The target is a WapI family immunity protein from Veillonella, possibly a single domain of it, and the starting design is a 65-residue minibinder that rests two helices against it. The complexes described here are computer models, and every binding outcome is a prediction drawn from them, not a measurement.

Target sequence: MGVVEINLLGEYDRWYEYDVYIRGGSFAGKASFSITFDEYEVLLNTLEKMYKSLCGEAIISDSDTDDFVHITMLKYGHIKIESQLGRSWKDNWVKLSFESDQGLLRSIIQQFKSFSNNNTVN

Starting binder sequence: NLSSLSSEEKYVLRVIIKDIFDEEISKLEAKLAATTDPEEAAEIQAQIKELRLISFILRRKILSN

A model of the two together, with the target as the first chain:
């Protein structure tokens, strides 16, 4: 049902810039986010812990706007995704909320992990 | 002098920069959607990519000062 796509846009001075596309049912939003290398590692560790322990939460915040993606572990390996995309920059923005499962969480983890692999490719 | 700005002032400046560049990128994205010539499309895509990079670098330089 829900889709989360994360794509690296670039890096500069130990920052990543990436876009986040989220679709819940018939509604979708896309926004760019920035995160330091250090905060990226903390985020990735938090998400890995959530996946393994089946508890906890993580907030993916943009450094330059008030956009966010909030991921919460629910019972039975389900997750809640809550997001704000595009509020600060556009006449049109969206808040999206949906439930999914730890399969989506694993997908999100793998998409973030690809940032460091992409750093080694010309 | 960027080094004299408070954290709040630096945040506002980054928001303004992102807004200005995102507005220009949005105009180019609309132009791209209307373009049928592959060479013109590639040029517009390159312009969008350049503006995103400039915006990102500027916002990072504000933080590092």
């Amino acid at each position: 049902m829900g889709v989360v796509e994360i794509n690296l846009l670039g890096e500069y001075d130990r920052w990543y810039e990436y876009d986040v596309y989220i679709r819940g049912g018939s509604f979708a939003g896309k926004a760019s986010f920035s995160i330091t290398f250090d905060e990226y590692e903390v985020l990735l560790n938090t998400l890995e812990k959530m996946y393994k322990s089946l508890c906890g939460e993580a907030i993916i915040s943009d450094s330059d706007t008030d956009d966010f993606v909030h991921i919460t572990m629910l019972k039975y390996g389900h997750i809640k995704i809550e997001s704000q995309l595009g509020r600060s920059w556009k006449d049109n923005w969206v808040k999206l909320s949906f439930e999914s499962d730890q399969g989506l969480l694993r997908s999100i983890i793998q998409q973030f992990k690809s940032f460091s692999n992409n750093n080694t490719v010309n | 002098n960027l080094s004299s700005l408070s954290s709040e002032e630096k945040y506002v400046l980054r928001v303004i920069i992102k807004d200005i560049f995102d507005e220009e990128i949005s105009k180019l994205e609309a132009k791209l959607a209307a373009t049928t010539d592959p060479e013109e499309a590639a040029e517009i895509q390159a312009q969008i990519k350049e503006l995103r990079l400039i915006s990102f670098i500027l916002r990072r330089k504000i933080l590092s000062n």

On the binder's first helix, Tyr11, Arg14 and Lys18 meet the target's loop from Asp62 to Thr65. Lys18 also hydrogen-bonds to the target's Ser32, and Val15 lies against the target's Trp89. On the second helix, Phe56, Ile57, Arg60 and Leu63 cover the target's Tyr12 and Trp15, while Arg59 and Arg60 form salt bridges with its Asp64. Each variant mutates the template, the best binder so far, and is compared with it.

Y11V and I57V shrink two binder side chains that rest on the target's Asp64 and Tyr12, respectively. Where does this variant land relative to the template? It is predicted to fall below it. Val11 only grazes Asp64, and Val57 has no lasting contact. Valine is probably too short to replace what is lost, although the binder's Leu53 picks up Tyr12.

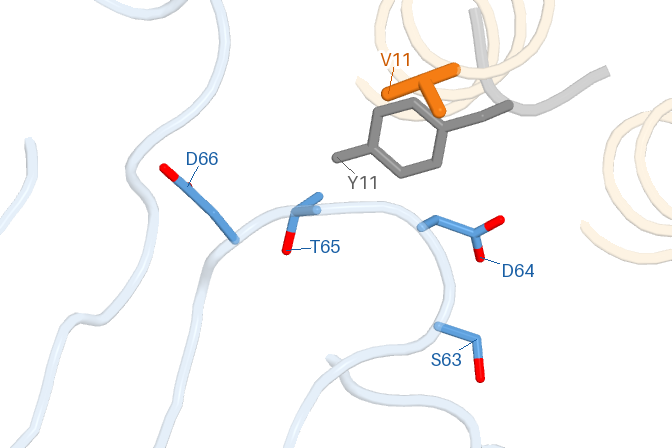
Y11V beside the target's Asp64, Thr65 and Asp66, with the old side chain gray, the new one orange and target residues blue. Here and below, any dashes link polar atoms that lie close in one sampled model; some don't hold up in repeat predictions, and the text doesn't count them.

K18R lengthens the lysine that bonds to the target's Ser32 and Asp62, and D19A trims an aspartate that brushes its Trp89. Would the pair bind any differently from the template? Yes, far more weakly, the prediction says. No reliable pose emerges. Arginine keeps the charge, but its broad, flat tip may not suit the space that lysine's compact amine occupies.

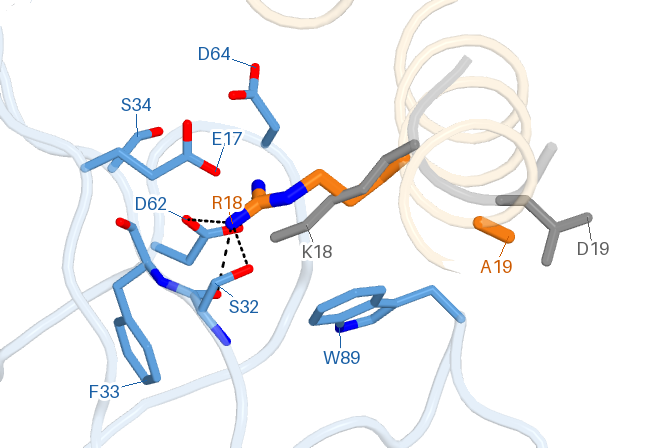
K18R and D19A with the target's Ser32, Asp62 and Trp89.

Y11K and I57H replace the tyrosine on the target's Asp64 and the isoleucine on its Tyr12. Do they improve complementarity? Yes, predicted binding improves, and this variant becomes the template. Lys11 lies along the target's Thr65 and forms a salt bridge with Asp66, while His57 makes no stable contact. A flexible positive side chain plausibly suits this acidic loop, though the two mutations cannot be judged separately.

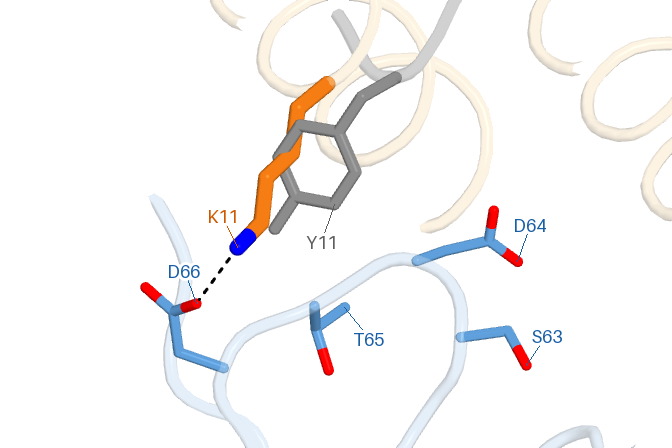
Y11K beside the target's Asp64, Thr65 and Asp66.

R52V shortens an arginine lying on the target's Leu9, and L63M swaps the leucine on its Trp15 for methionine. Where does this variant rank? Far below the template in the prediction, with no dependable placement on the target. Valine may lack the reach, or methionine may cover the ring less snugly, but there are no contacts to settle it.

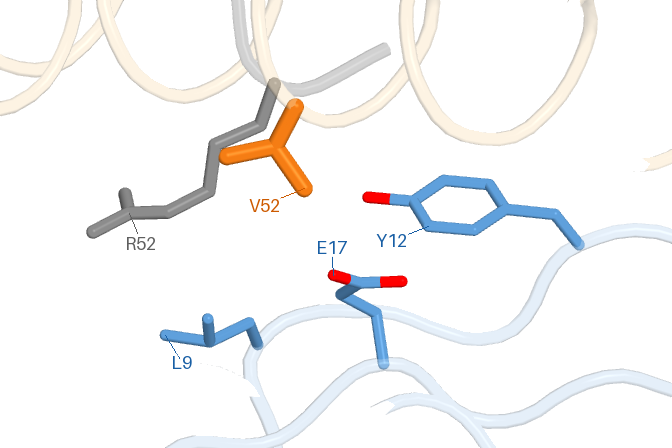
R52V near the target's Leu9, Tyr12 and Glu17.

E23D shortens the binder's salt-bridge partner for the target's Lys90. R60A removes a side chain that lies on the target's Trp15 and pairs with Asp64. Would binding differ? Yes, it is predicted to be much weaker. Asp23 keeps its bridge, but Ala60 loses hold of the target, and the binder's Lys11 loses Asp66. The arginine is the likelier loss, since it serves an aromatic ring and an acid at once.

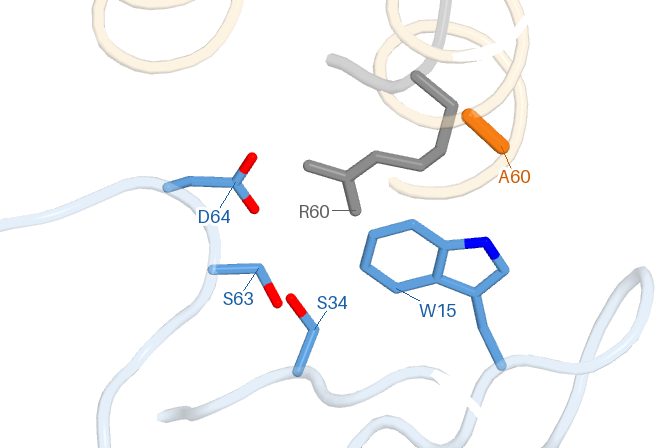
R60A with the target's Trp15, Ser34 and Asp64.

D22E extends an aspartate that just reaches the target's Ser32, and L53K puts a charge in place of the leucine on its Tyr12. Is the fit improved? Yes, modelled binding improves, and both mutations enter the template. Glu22 has no consistent partner, Lys53 still rests on Tyr12, and the binder's His57 gains a hydrogen bond to the target's Asp13. Lysine's hydrocarbon stem can stand in for leucine, and its charge may suit the acidic surroundings.

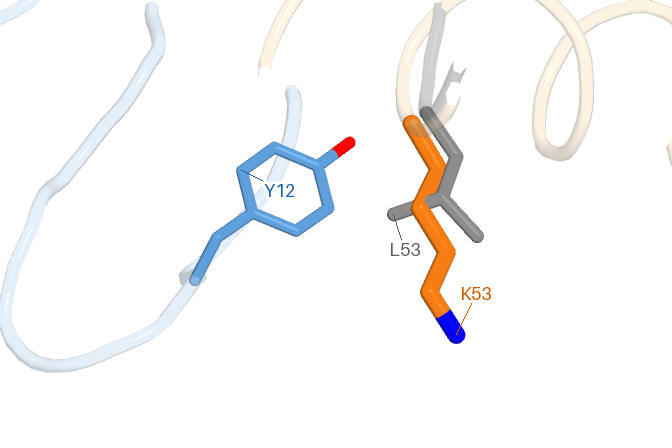
L53K against the target's Tyr12.

I16Q and D19L alter binder residues at the target's Trp89, where Asp19 now hydrogen-bonds to both that residue and Ser88. They come with K18W, at the anchor to the target's Ser32 and Asp62, and F56W, over its Tyr12 and Trp15. Where does this combination land? It is predicted far below the template, and its pose is unresolved. Tryptophan cannot reproduce lysine's salt bridge, and leucine lacks aspartate's hydrogen-bonding side chain, so lost polar contacts and added bulk could both contribute.

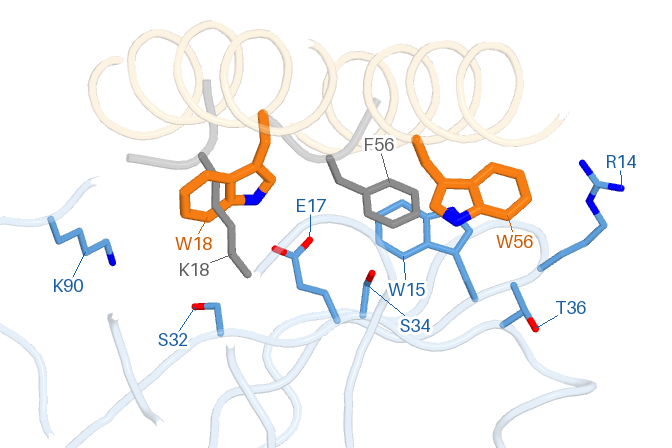
K18W and F56W with the target's Trp15, Glu17, Ser32 and Ser34.

K18R again changes the lysine at the target's Ser32 and Asp62, now with R59L, which replaces an arginine bridging its Glu17 and Asp64. Would this bind differently? Yes, the model has it binding far more weakly. Arg18 keeps Ser32 and Asp62 and adds Asp64, but sits near the target's positive Arg87. Leu59 falls out of contact, the binder shifts, and its Lys11 loses Asp66. Repulsion and the missing bridges probably outweigh the new one.

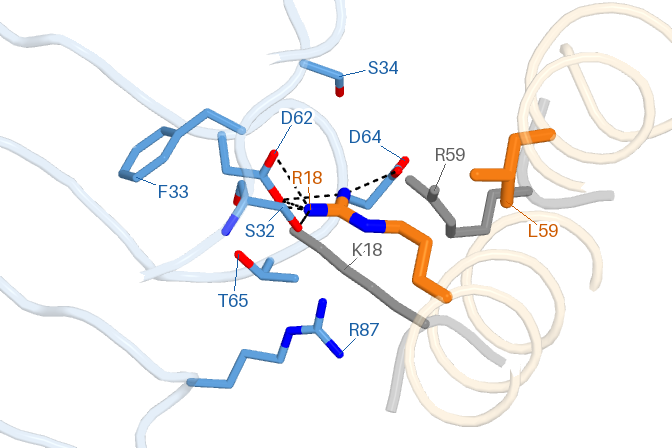
K18R and R59L with the target's Ser32, Asp62, Asp64 and Arg87.

K11Y restores tyrosine where lysine meets the target's Thr65 and Asp66, and K18R accompanies it at the Ser32 and Asp62 site. Does complementarity improve? No, predicted binding worsens sharply, and no trustworthy pose is found. The starting design docks with Tyr11, so suspicion falls mainly on Arg18, although tyrosine also forfeits a salt bridge.

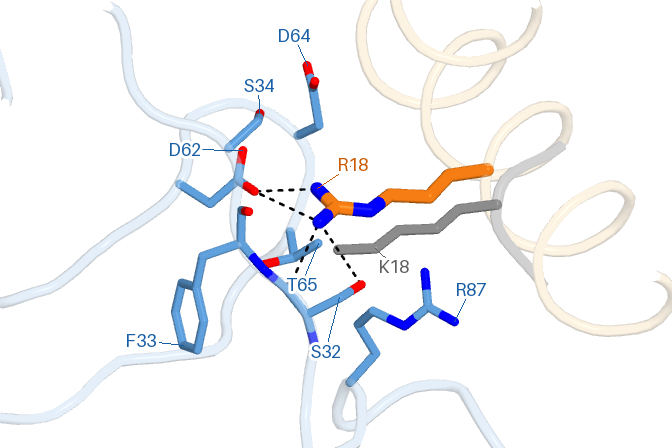
K18R among the target's Ser32, Asp62, Thr65 and Arg87.

K11R and E23Q change the binder's partners for the target's Asp66 and Lys90. In the same variant, F56H alters the ring on the target's Tyr12 and Trp15, and R60I replaces the arginine touching Trp15, Ser34 and Asp64. Where does it stand? Below the template, by prediction. His56 and Ile60 preserve the packing on the aromatic rings, but the salt bridges from positions 11, 23 and 60 all vanish. Packing alone seems insufficient, and Arg11 misses Asp66 despite its charge.

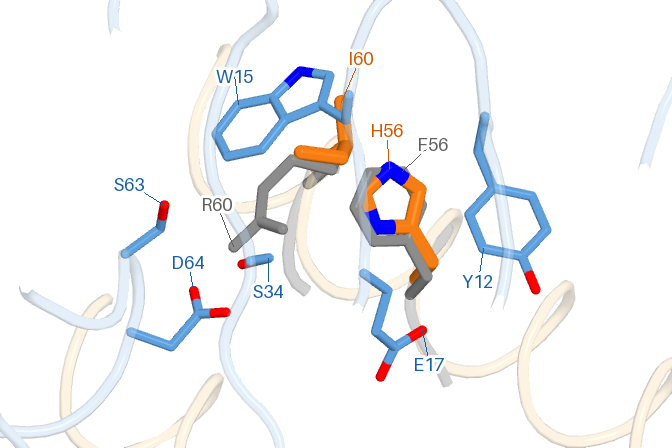
F56H and R60I with the target's Tyr12, Trp15, Ser34 and Asp64.

V15L enlarges the valine on the target's Thr65 and Ser88, and D19E lengthens the aspartate bonded to Ser88 and Trp89. E23S and R60T shorten the partners of the target's Lys90 and Asp64. Would these change binding? Yes, it is expected to be far weaker, and the model cannot place the binder with confidence. Crowding along the first helix and the loss of Arg60 are both plausible causes.

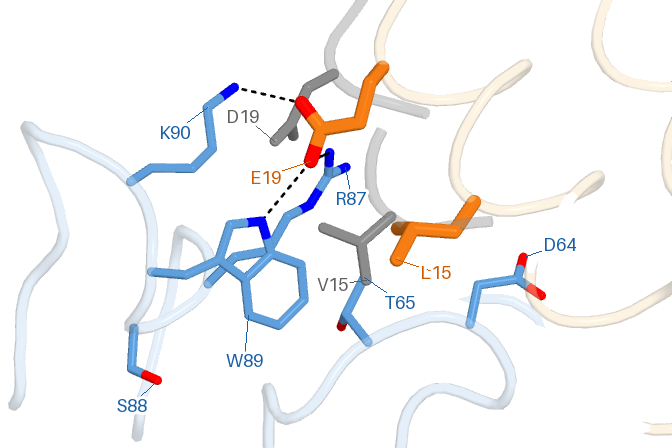
D19E and V15L near the target's Thr65, Ser88 and Trp89.

K18S cuts back the lysine reaching the target's Ser32 and Asp62, while F56V removes the ring on its Tyr12 and Trp15. Do the surfaces match better? No, computed binding is much worse, with no convincing pose. Each helix gives up a long or broad side chain, and the small replacements probably cannot span the gaps.

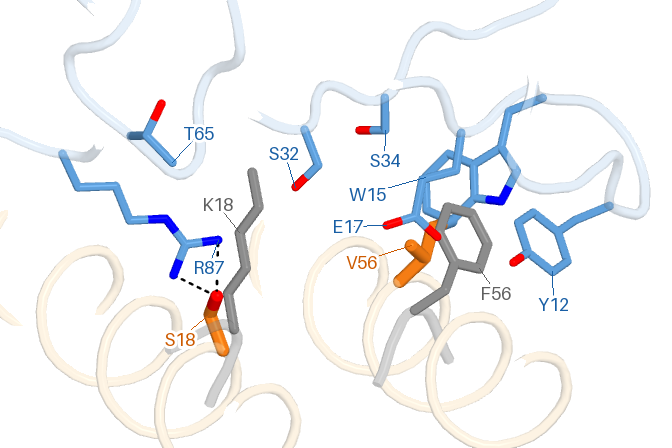
K18S and F56V with the target's Tyr12, Trp15 and Ser32.

V15A trims the valine on the target's Thr65 and Ser88, alongside I17V, K31E and D37S, at binder positions with no regular target contact. Where does this variant land? Above the template in the prediction, so all four mutations are carried forward. Ala15 only skims the target, and the other three stay clear. The binder's Lys11 gains packing on the target's Asp64 and a hydrogen bond to the Thr65 backbone, while Phe56 reaches the target's Glu17. Alanine may let the helix settle closer, but the distant mutations could also matter.

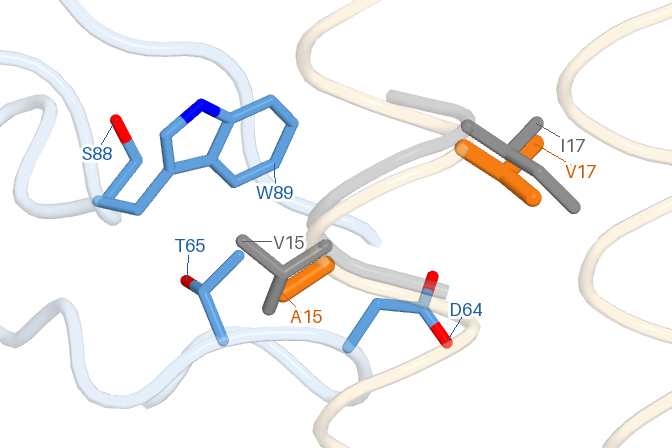
V15A and I17V near the target's Asp64, Thr65, Ser88 and Trp89.

K49E reverses a charge at the fringe of the target's Tyr12, and F56M replaces the ring spanning its Tyr12, Trp15 and Glu17. Would binding be any different? Yes, it is predicted to be weaker. Glu49 makes no lasting contact, Met56 keeps Tyr12 and Glu17 but lets go of Trp15, and the binder's Lys11 loses its bridge to Asp66. A narrow chain probably covers this patch less well than a ring.

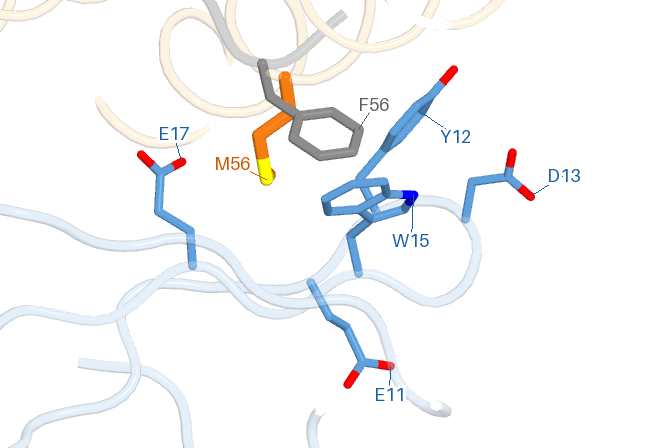
F56M with the target's Tyr12, Trp15 and Glu17.

A15S adds a hydroxyl to the alanine skimming the target's Asp64, Thr65 and Trp89, and F56M again replaces the ring on its Tyr12, Trp15 and Glu17. Does this improve the interface? No, modelled binding worsens. Ser15 rests on Trp89, and the binder's Asp19 trades the target's Ser88 for bridges to Arg87 and Lys90. Met56 again misses Trp15, and the bridge to Asp66 is again lost. The shared losses point toward methionine, without isolating it.

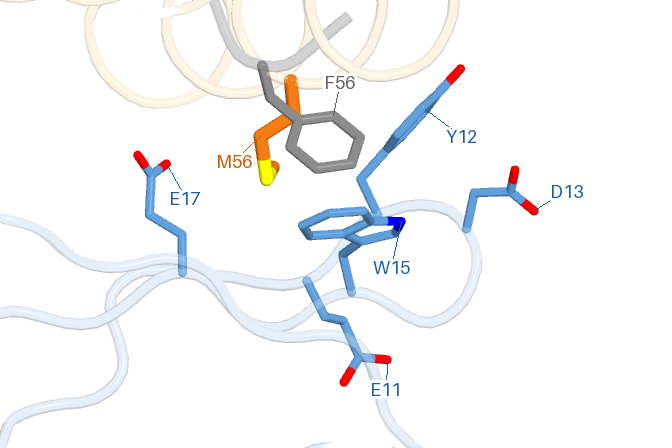
F56M beside the target's Tyr12, Asp13 and Trp15.

I16V shortens the isoleucine on the target's Trp89, and K18R changes the lysine at its Ser32 and Asp62. With them come I20V, away from the interface, and E23S, at the edge of the target's Lys90. Where does this set land? Far below the template, the prediction says, with the pose left uncertain. Arg18 is the recurring suspect, since every variant carrying it fares much worse, though it never appears alone.

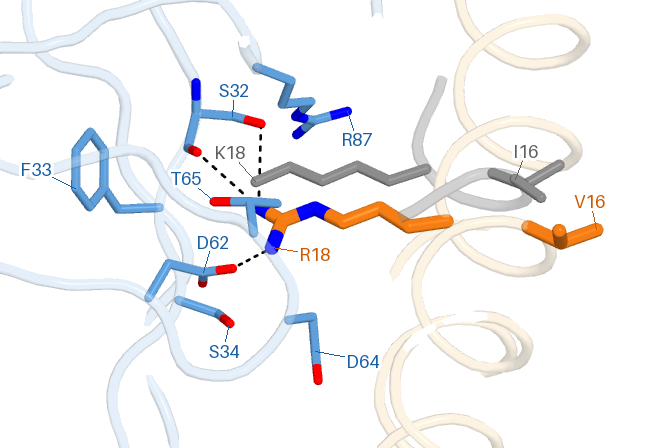
K18R and I16V with the target's Ser32, Asp62, Thr65 and Arg87.

The best design carries Y11K, V15A, I17V, D22E, K31E, D37S, L53K and I57H. It is predicted to bind far better than the start, with a confidently modelled interface.

Final binder sequence: NLSSLSSEEKKVLRAIVKDIFEEEISKLEAELAATTSPEEAAEIQAQIKELRKISFHLRRKILSN

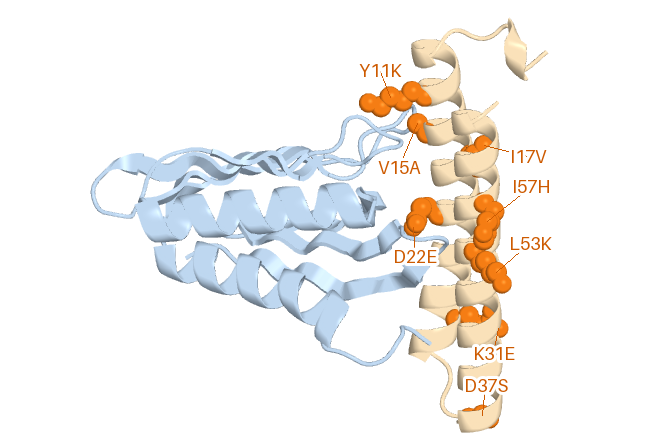
The final complex, with the target pale blue, the binder pale orange and side chains that differ from the start as orange spheres.

The predictions favor a binder that surrounds the target's acidic loop, Asp62 to Asp66, with well-placed positive side chains: Lys11 for Asp66, Lys18 for Asp62 and nearby Ser32, and Arg14, Arg59 and Arg60 for Asp64. They also favor covering the target's Tyr12 and Trp15 with the ring of Phe56, supported by Lys53, Arg60 and Leu63. At the edges, the binder's Ile16 and Asp19 meet the target's Trp89, His57 bonds to its Asp13, and Arg52 lies on its Leu9, while a small alanine suits position 15.

Because the mutations come in groups, each preference is an inference. The changes to avoid, by these predictions, are replacing Lys18, even with arginine, removing the charge at binder positions 59 or 60, and giving up phenylalanine at 56.